# Shaping a minibinder against the MHD2 domain of unc-13 homolog D

This site on the MHD2 domain of human protein unc-13 homolog D is a helical surface where hydrophobic side chains lie among polar and charged ones. A binder has to cover the greasy parts without leaving buried polar groups unpaired.

Target sequence: EDAILPLMKFLEVELCYMNTNLVQENFSSLLTLLWTHTLTVLVEAAASQRSSSLASNRLKIALQNLEICFHAEGCGLPPKALHTATFQALQRDLELQAASSRELIRKY

Starting 67-residue minibinder: MAEPLTEEEKKEANEIFEKIKKEKATTKEWIRFFKLLAKHYASLGTEDGRRIARIIEAYVDFAESFL

Predicted structure:
Amino acid sequence: EDAILPLMKFLEVELCYMNTNLVQENFSSLLTLLWTHTLTVLVEAAASQRSSSLASNRLKIALQNLEICFHAEGCGLPPKALHTATFQALQRDLELQAASSRELIRKY
Amino acid sequence: MAEPLTEEEKKEANEIFEKIKKEKATTKEWIRFFKLLAKHYASLGTEDGRRIARIIEAYVDFAESFL
């Protein structure tokens, strides 16, 4: 959790530099591998924390921030590459888990 | 410090990458792969290589926080 903020700050600076100054095809492949592993890590964390809506909300926010970070305002991965089936399923699952108790309390 | 990958390290990286392509690599194997990749980029002796290595290292720190 706490490691996300330093990663985000570092990636924002470095991805814009690399997009401007580096051969794009090898860098894009690297980012794709990192994003794939990011989603794998978050899926495992979500499964282990399924019973906690607070932890699920933290993971939902982390996923949102990581998506923004890896997109890097166009310097990173495009939305098509970010929004894999795994991403969409994870996002949906975390939204449901985060809302499970509190959304049910909210009147229909 | 800027040492190239040994032949053993290259073999290990290739073996892990084959597992990654088959979706069979564990989280620890992914992390080991990224550490080897960072070492490779750091060994190039260029500013771009060092920057890529630092990006990978920052990611590894993040990923290890979930172990």
């Amino acid at each position: 959790e706490d490691a996300i903020l330093p990663l985000m700050k570092f990636l924002e600076v470095e991805l814009c530099y690399m997009n401007t100054n580096l051969v794009q095809e090898n860098f894009s492949s690297l980012l794709t591998l990192l994003w794939t592993h990011t989603l794998t890590v978050l899926v495992e964390a979500a499964a282990s924390q399924r019973s906690s809506s607070l932890a699920s909300n933290r993971l939902k926010i982390a996923l949102q921030n990581l998506e923004i970070c890896f997109h890097a305002e166009g310097c990173g991965l495009p939305p098509k590459a970010l929004h894999t089936a795994t991403f969409q399923a994870l996002q949906r699952d975390l939204e449901l888990q985060a809302a499970s108790s509190r959304e049910l309390i909210r009147k229909y | 410090m800027a040492e190239p990958l040994t032949e053993e390290e290259k073999k290990e990286a290739n073996e892990i990458f084959e597992k990654i392509k088959k979706e069979k690599a564990t989280t620890k194997e992914w992390i080991r792969f990224f550490k080897l990749l960072a070492k490779h980029y750091a060994s190039l002796g260029t500013e771009d290589g060092r920057r890529i290595a630092r990006i990978i290292e920052a990611y590894v720190d993040f990923a290890e926080s979930f172990l």

The binder's third helix runs past target Leu7, Phe10 and Leu34, while its second meets target Leu33 and His37. All structures and binding effects here are inferred by computation, not observed.

1. The first mutant combines Ile55Leu and Phe66Met in helix 3. Ile55 touches target Phe10, Glu14 and Phe27, while Phe66 covers target Val41, Leu42 and Ala45. The pair greatly improves predicted binding and becomes the template. Leu55 meets target Phe10, Met18 and Leu34, and Met66 keeps only target Val41. Leucine may fit this hydrophobic patch better, though this mutant cannot separate the two mutations.

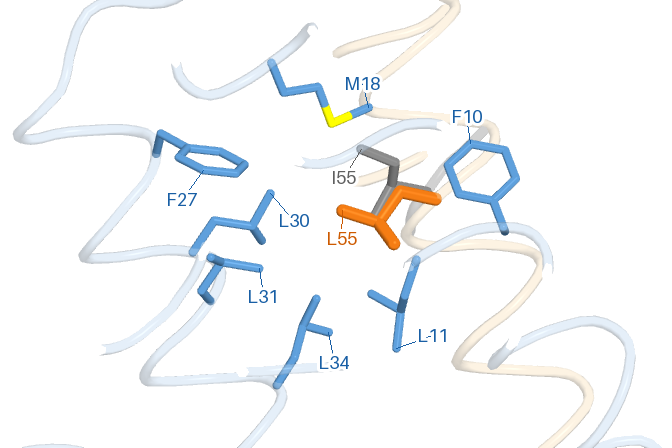
Ile55Leu near target Phe10, Met18, Phe27 and Leu34, with the old side chain gray, the new one orange and target residues blue. Dashes in these pictures mark polar contacts in a single prediction; only those that persist from model to model count as bonds in the text.

2. Ala58Val and Ser65Leu enlarge two helix 3 residues. Ala58 touches target Leu7, and Ser65 grazes target Glu1 and Ala3. This mutant is expected to bind about as avidly as the template, which stays. Val58 adds target Phe10 and Leu65 rests on target Ala3, but binder Asp48 loses a hydrogen bond to target Tyr17. Gains and losses may cancel.

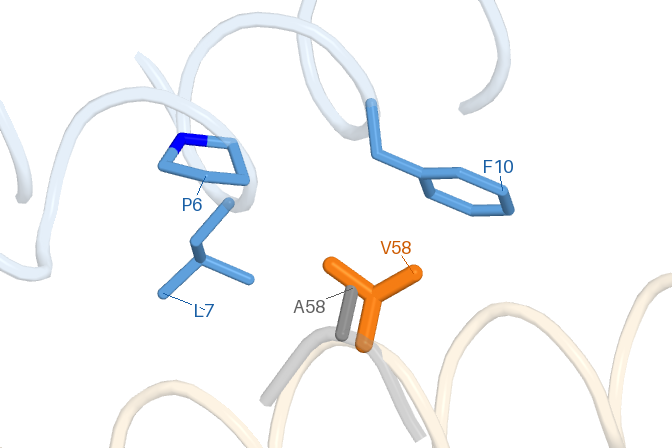
Ala58Val beside target Pro6, Leu7 and Phe10.

3. Consider Phe33Trp in helix 2, where the phenylalanine only brushes target Leu33. It tends to improve modelled binding slightly and is carried forward. Trp33 now lies against that leucine, probably because the larger indole spans a gap that the phenyl ring leaves open.

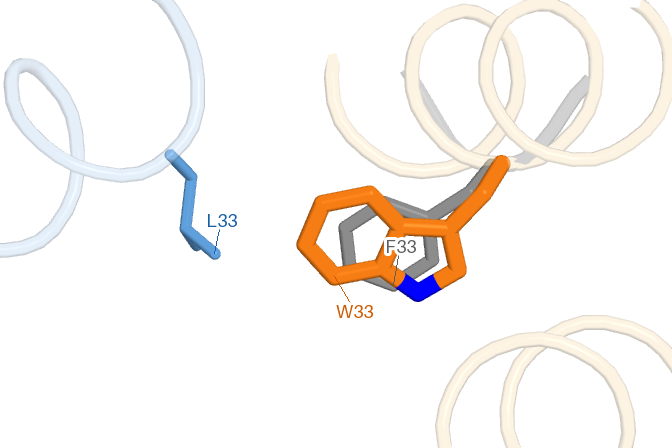
Phe33Trp beside target Leu33.

4. Thr27Pro in helix 2 comes with Tyr59Leu in helix 3. Thr27 hydrogen-bonds to target Glu44, while Tyr59 sits among target Leu7, Leu34, His37 and Thr38, hydrogen-bonding to the His37 side chain and the nearby backbone. The predicted effect is much weaker binding, so the template stays. The mutant cannot be placed reliably on the target. Proline could disturb the helix and leucine cannot replace the tyrosine hydroxyl, so either may contribute.

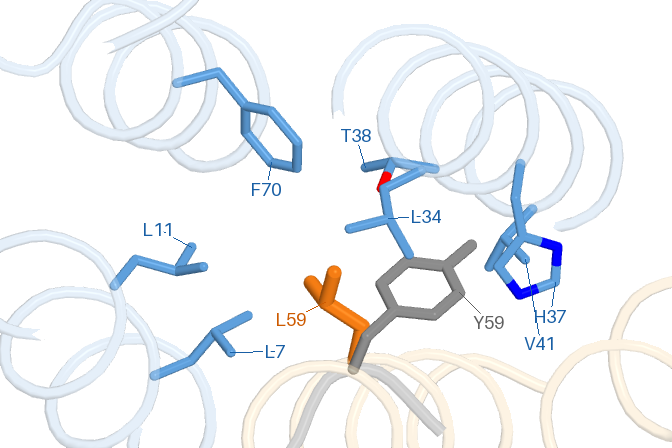
Tyr59Leu with target Leu7, Leu34, His37 and Thr38.

5. Asp48Tyr replaces a helix 3 residue lying against target Leu22. Carrying it, the binder forms a weaker predicted interaction than the template does, and Asp48 is retained. Tyr48 touches the same leucine, and binder Ile52 even gains target Met18 and Leu30. These contacts do not explain the decline.

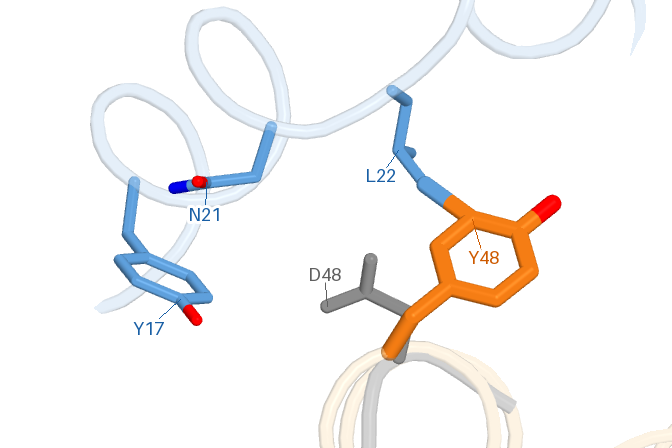
Asp48Tyr near target Tyr17, Asn21 and Leu22.

6. Leu55Ile restores the starting residue where leucine touches target Phe10, Met18 and Leu34. It greatly weakens predicted binding, so Leu55 stays. Ile55 keeps target Phe10 but exchanges the other hydrophobic partners for target Glu14. Since the side chains are isomers, shape is the likely cause: isoleucine branches next to the backbone and seems less able to reach target Leu34. This supports a real contribution from Leu55 in the first mutant.

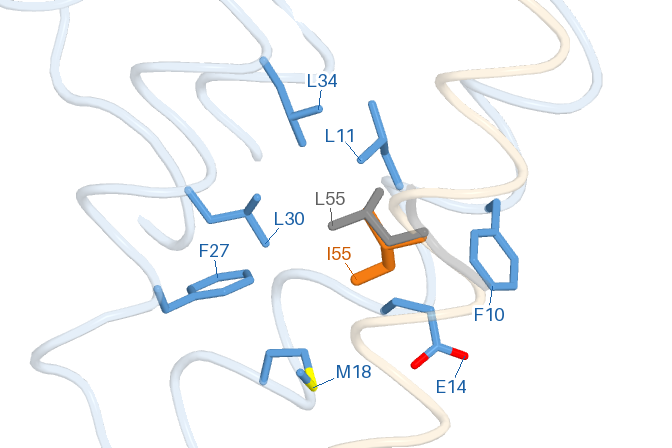
Leu55Ile among target Phe10, Glu14, Met18 and Leu34.

7. Trp30His and Phe34Thr put smaller, more polar residues on helix 2. Trp30 covers target Leu33, Thr36 and His37, and Phe34 covers target Leu33, Leu34 and His37. This mutant is expected to bind far less avidly than the template and is dropped. No dependable bound arrangement emerges. Loss of hydrophobic cover is a plausible cause, but neither mutation can be singled out.

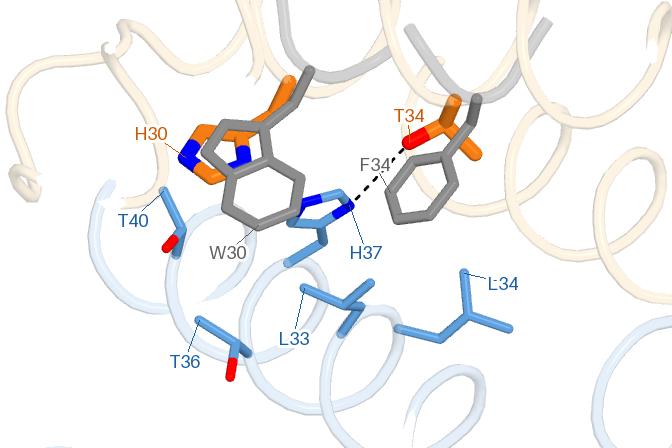
Trp30His and Phe34Thr with target Leu33, Leu34, Thr36 and His37.

8. Now consider Tyr59Leu alone, replacing the ring that hydrogen-bonds at target His37 and Thr38. It worsens modelled binding sharply, and the template stays. Leu59 contacts target Leu7, Leu11, Leu34 and Phe70 without those bonds, while binder Phe62 loses target Ala3 and Ile4. Leucine may seat helix 3 differently, at a cost to neighboring packing. It can evidently cause a large predicted loss without Pro27.

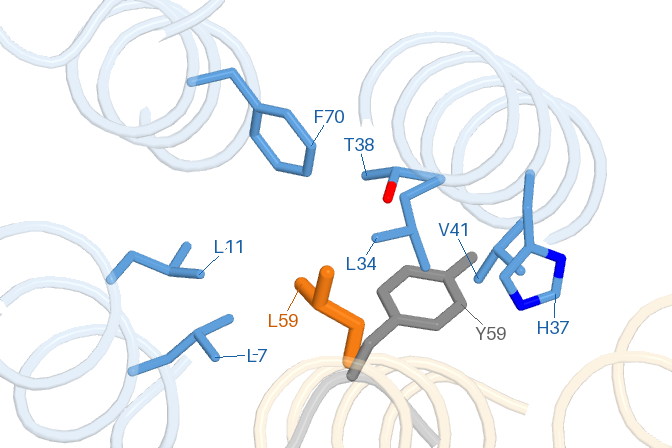
Tyr59Leu among target Leu7, Leu11, Leu34, His37 and Phe70.

9. Ile56Val and Tyr59Val shorten the helix 3 residue touching target Leu30 and remove the same tyrosine from target His37 and Thr38. The predicted effect is binding that is neither appreciably stronger nor weaker, so the template stays. Val56 keeps its partner, Val59 meets target Leu34 and Phe70, and binder Phe62 holds its contacts. The tyrosine's hydrogen bonds thus appear dispensable in this combination, suggesting that leucine's problem is at least partly one of fit.

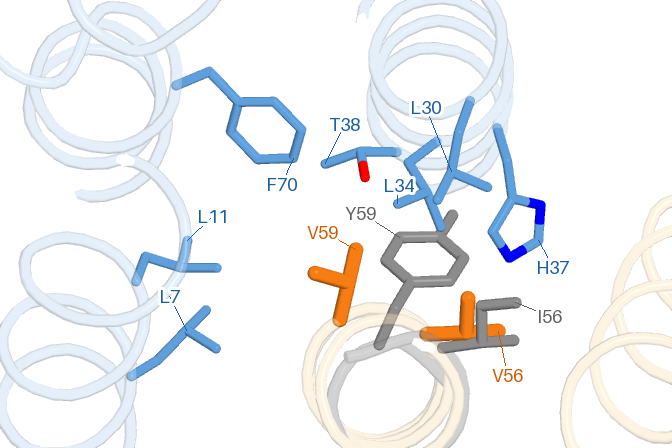
Tyr59Val and Ile56Val near target Leu30, Leu34, His37 and Phe70.

10. Ile52Thr puts a small polar side chain on helix 3 where isoleucine touches target Leu22. With it, the binder forms a predicted interaction that roughly matches the template's, and Ile52 stays. Thr52 only skims target Met18, Leu22 and Leu30, while binder Ile31 gains target His37. Close packing at position 52 probably contributes little.

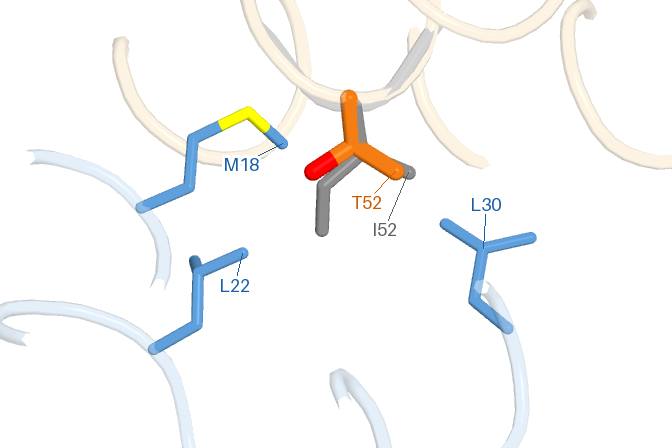
Ile52Thr near target Met18, Leu22 and Leu30.

11. Ala58Leu and Tyr59His alter neighbors in helix 3. Ala58 reaches only target Leu7, while Tyr59 spans target Leu7, Leu34, His37 and Thr38. The pair greatly improves predicted binding and becomes the template. Leu58 spreads over target Pro6, Leu7 and Phe10. His59 retains target Leu34, His37 and Thr38, with a hydrogen bond to His37, and binder Arg51 gains a hydrogen bond to target Tyr17. Broader hydrophobic cover beside a compact polar ring may explain the gain, but the credit belongs to the pair.

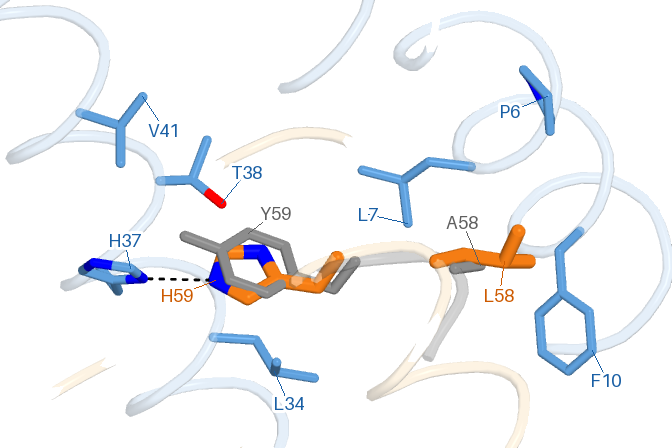
Tyr59His and Ala58Leu with target Pro6, Leu7, Phe10, His37 and Thr38.

12. Trp30Thr and Ile56Asn remove the indole over target Leu33, Thr36 and His37 and the hydrophobic side chain against target Leu30. This mutant is expected to bind about as avidly as the template, which stays. Thr30 keeps target His37, Asn56 makes only glancing contact, and binder His59 loses its hydrogen bond. Binder Thr27 may compensate by settling against target His37 and Glu44. Tolerance of Trp30Thr casts suspicion on Phe34Thr in mutant 7, although the template and the replacement at position 30 differ.

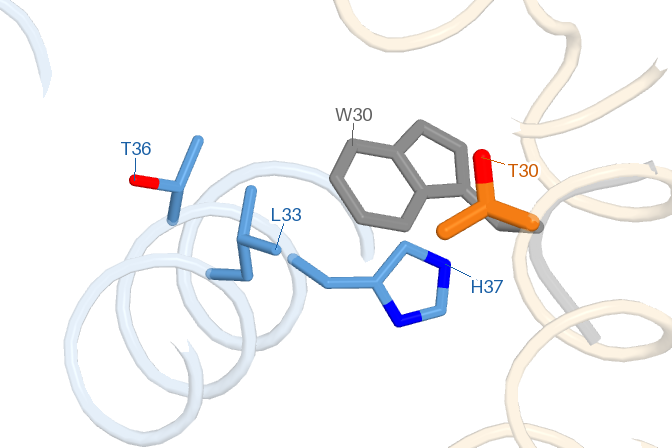
Trp30Thr beside target Leu33, Thr36 and His37.

13. Consider Thr27His, replacing the helix 2 threonine that hydrogen-bonds to target Glu44. It tends to improve computed binding slightly and is kept. His27 only grazes target His37, Val41 and Glu44, but binder Ile31 gains target His37, and binder Leu67 gains target Val41 and Glu44. The benefit may therefore be indirect.

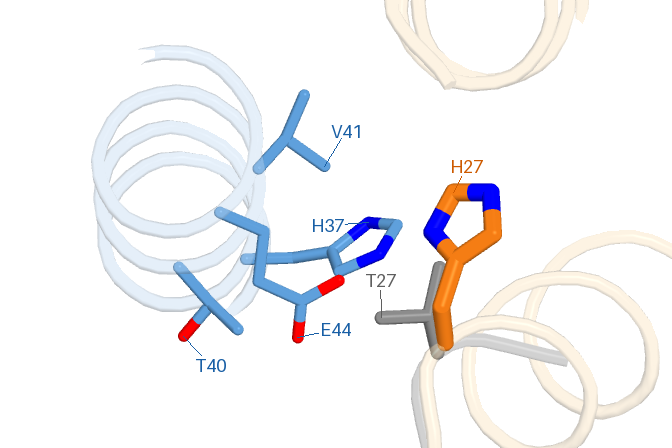
Thr27His near target His37, Thr40, Val41 and Glu44.

14. Ile20Met changes a helix 1 residue that scarcely reaches target Leu33. The expected effect on binding is negligible, and the template stays. Met20 is just as marginal, and small contact gains and losses appear elsewhere. This position is probably too peripheral for the exchange to matter.

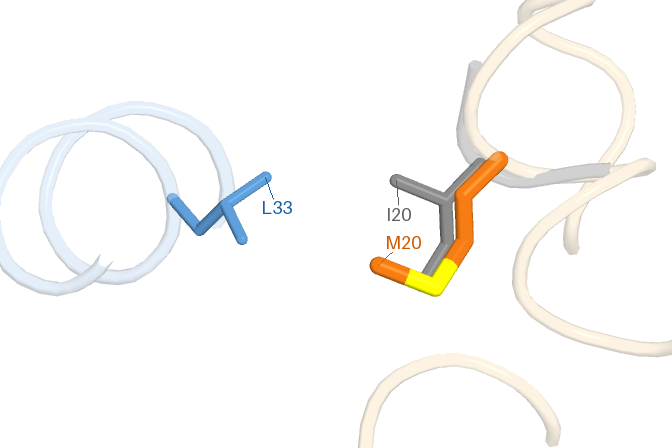
Ile20Met beside target Leu33.

The best design overall is mutant 13, which carries Thr27His, Phe33Trp, Ile55Leu, Ala58Leu, Tyr59His and Phe66Met and is predicted to bind far better than the start.

Final sequence: MAEPLTEEEKKEANEIFEKIKKEKATHKEWIRWFKLLAKHYASLGTEDGRRIARLIELHVDFAESML

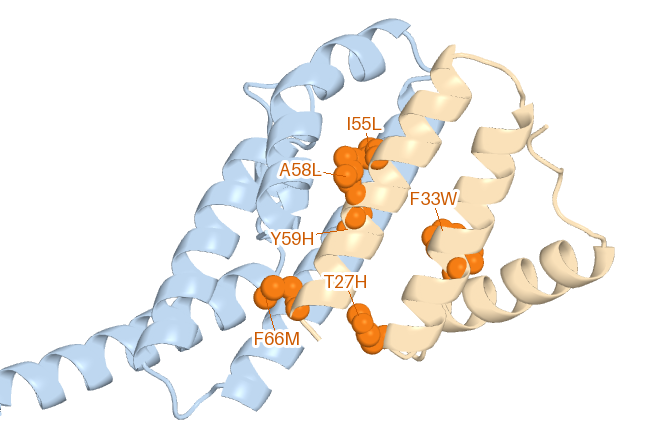
The final complex, with the target pale blue, the binder pale orange and side chains that differ from the start as orange spheres.

The predictions favor a well-fitted hydrophobic face on binder helix 3: Leu55 against target Phe10, Leu11 and Leu34, Leu58 over target Pro6, Leu7 and Phe10, and the unvaried Phe62 beside target Ile4 and Leu7. Together with Leu58, they favor His59 facing target His37 and Thr38. On helix 2 they lean toward aromatic cover of target Leu33 and Leu34, modestly from Trp33 and probably from Phe34, with a slight preference for His27. Binder Arg51, also unvaried, supplies a salt bridge to target Glu14.

Binder positions 20, 52 and 56 appear tolerant of the replacements tried. The predictions argue against isoleucine at 55, leucine at 59, tyrosine at 48, and making 30 and 34 smaller and polar together. At the center of this interface, they favor side chains of matching shape over hydrophobicity alone.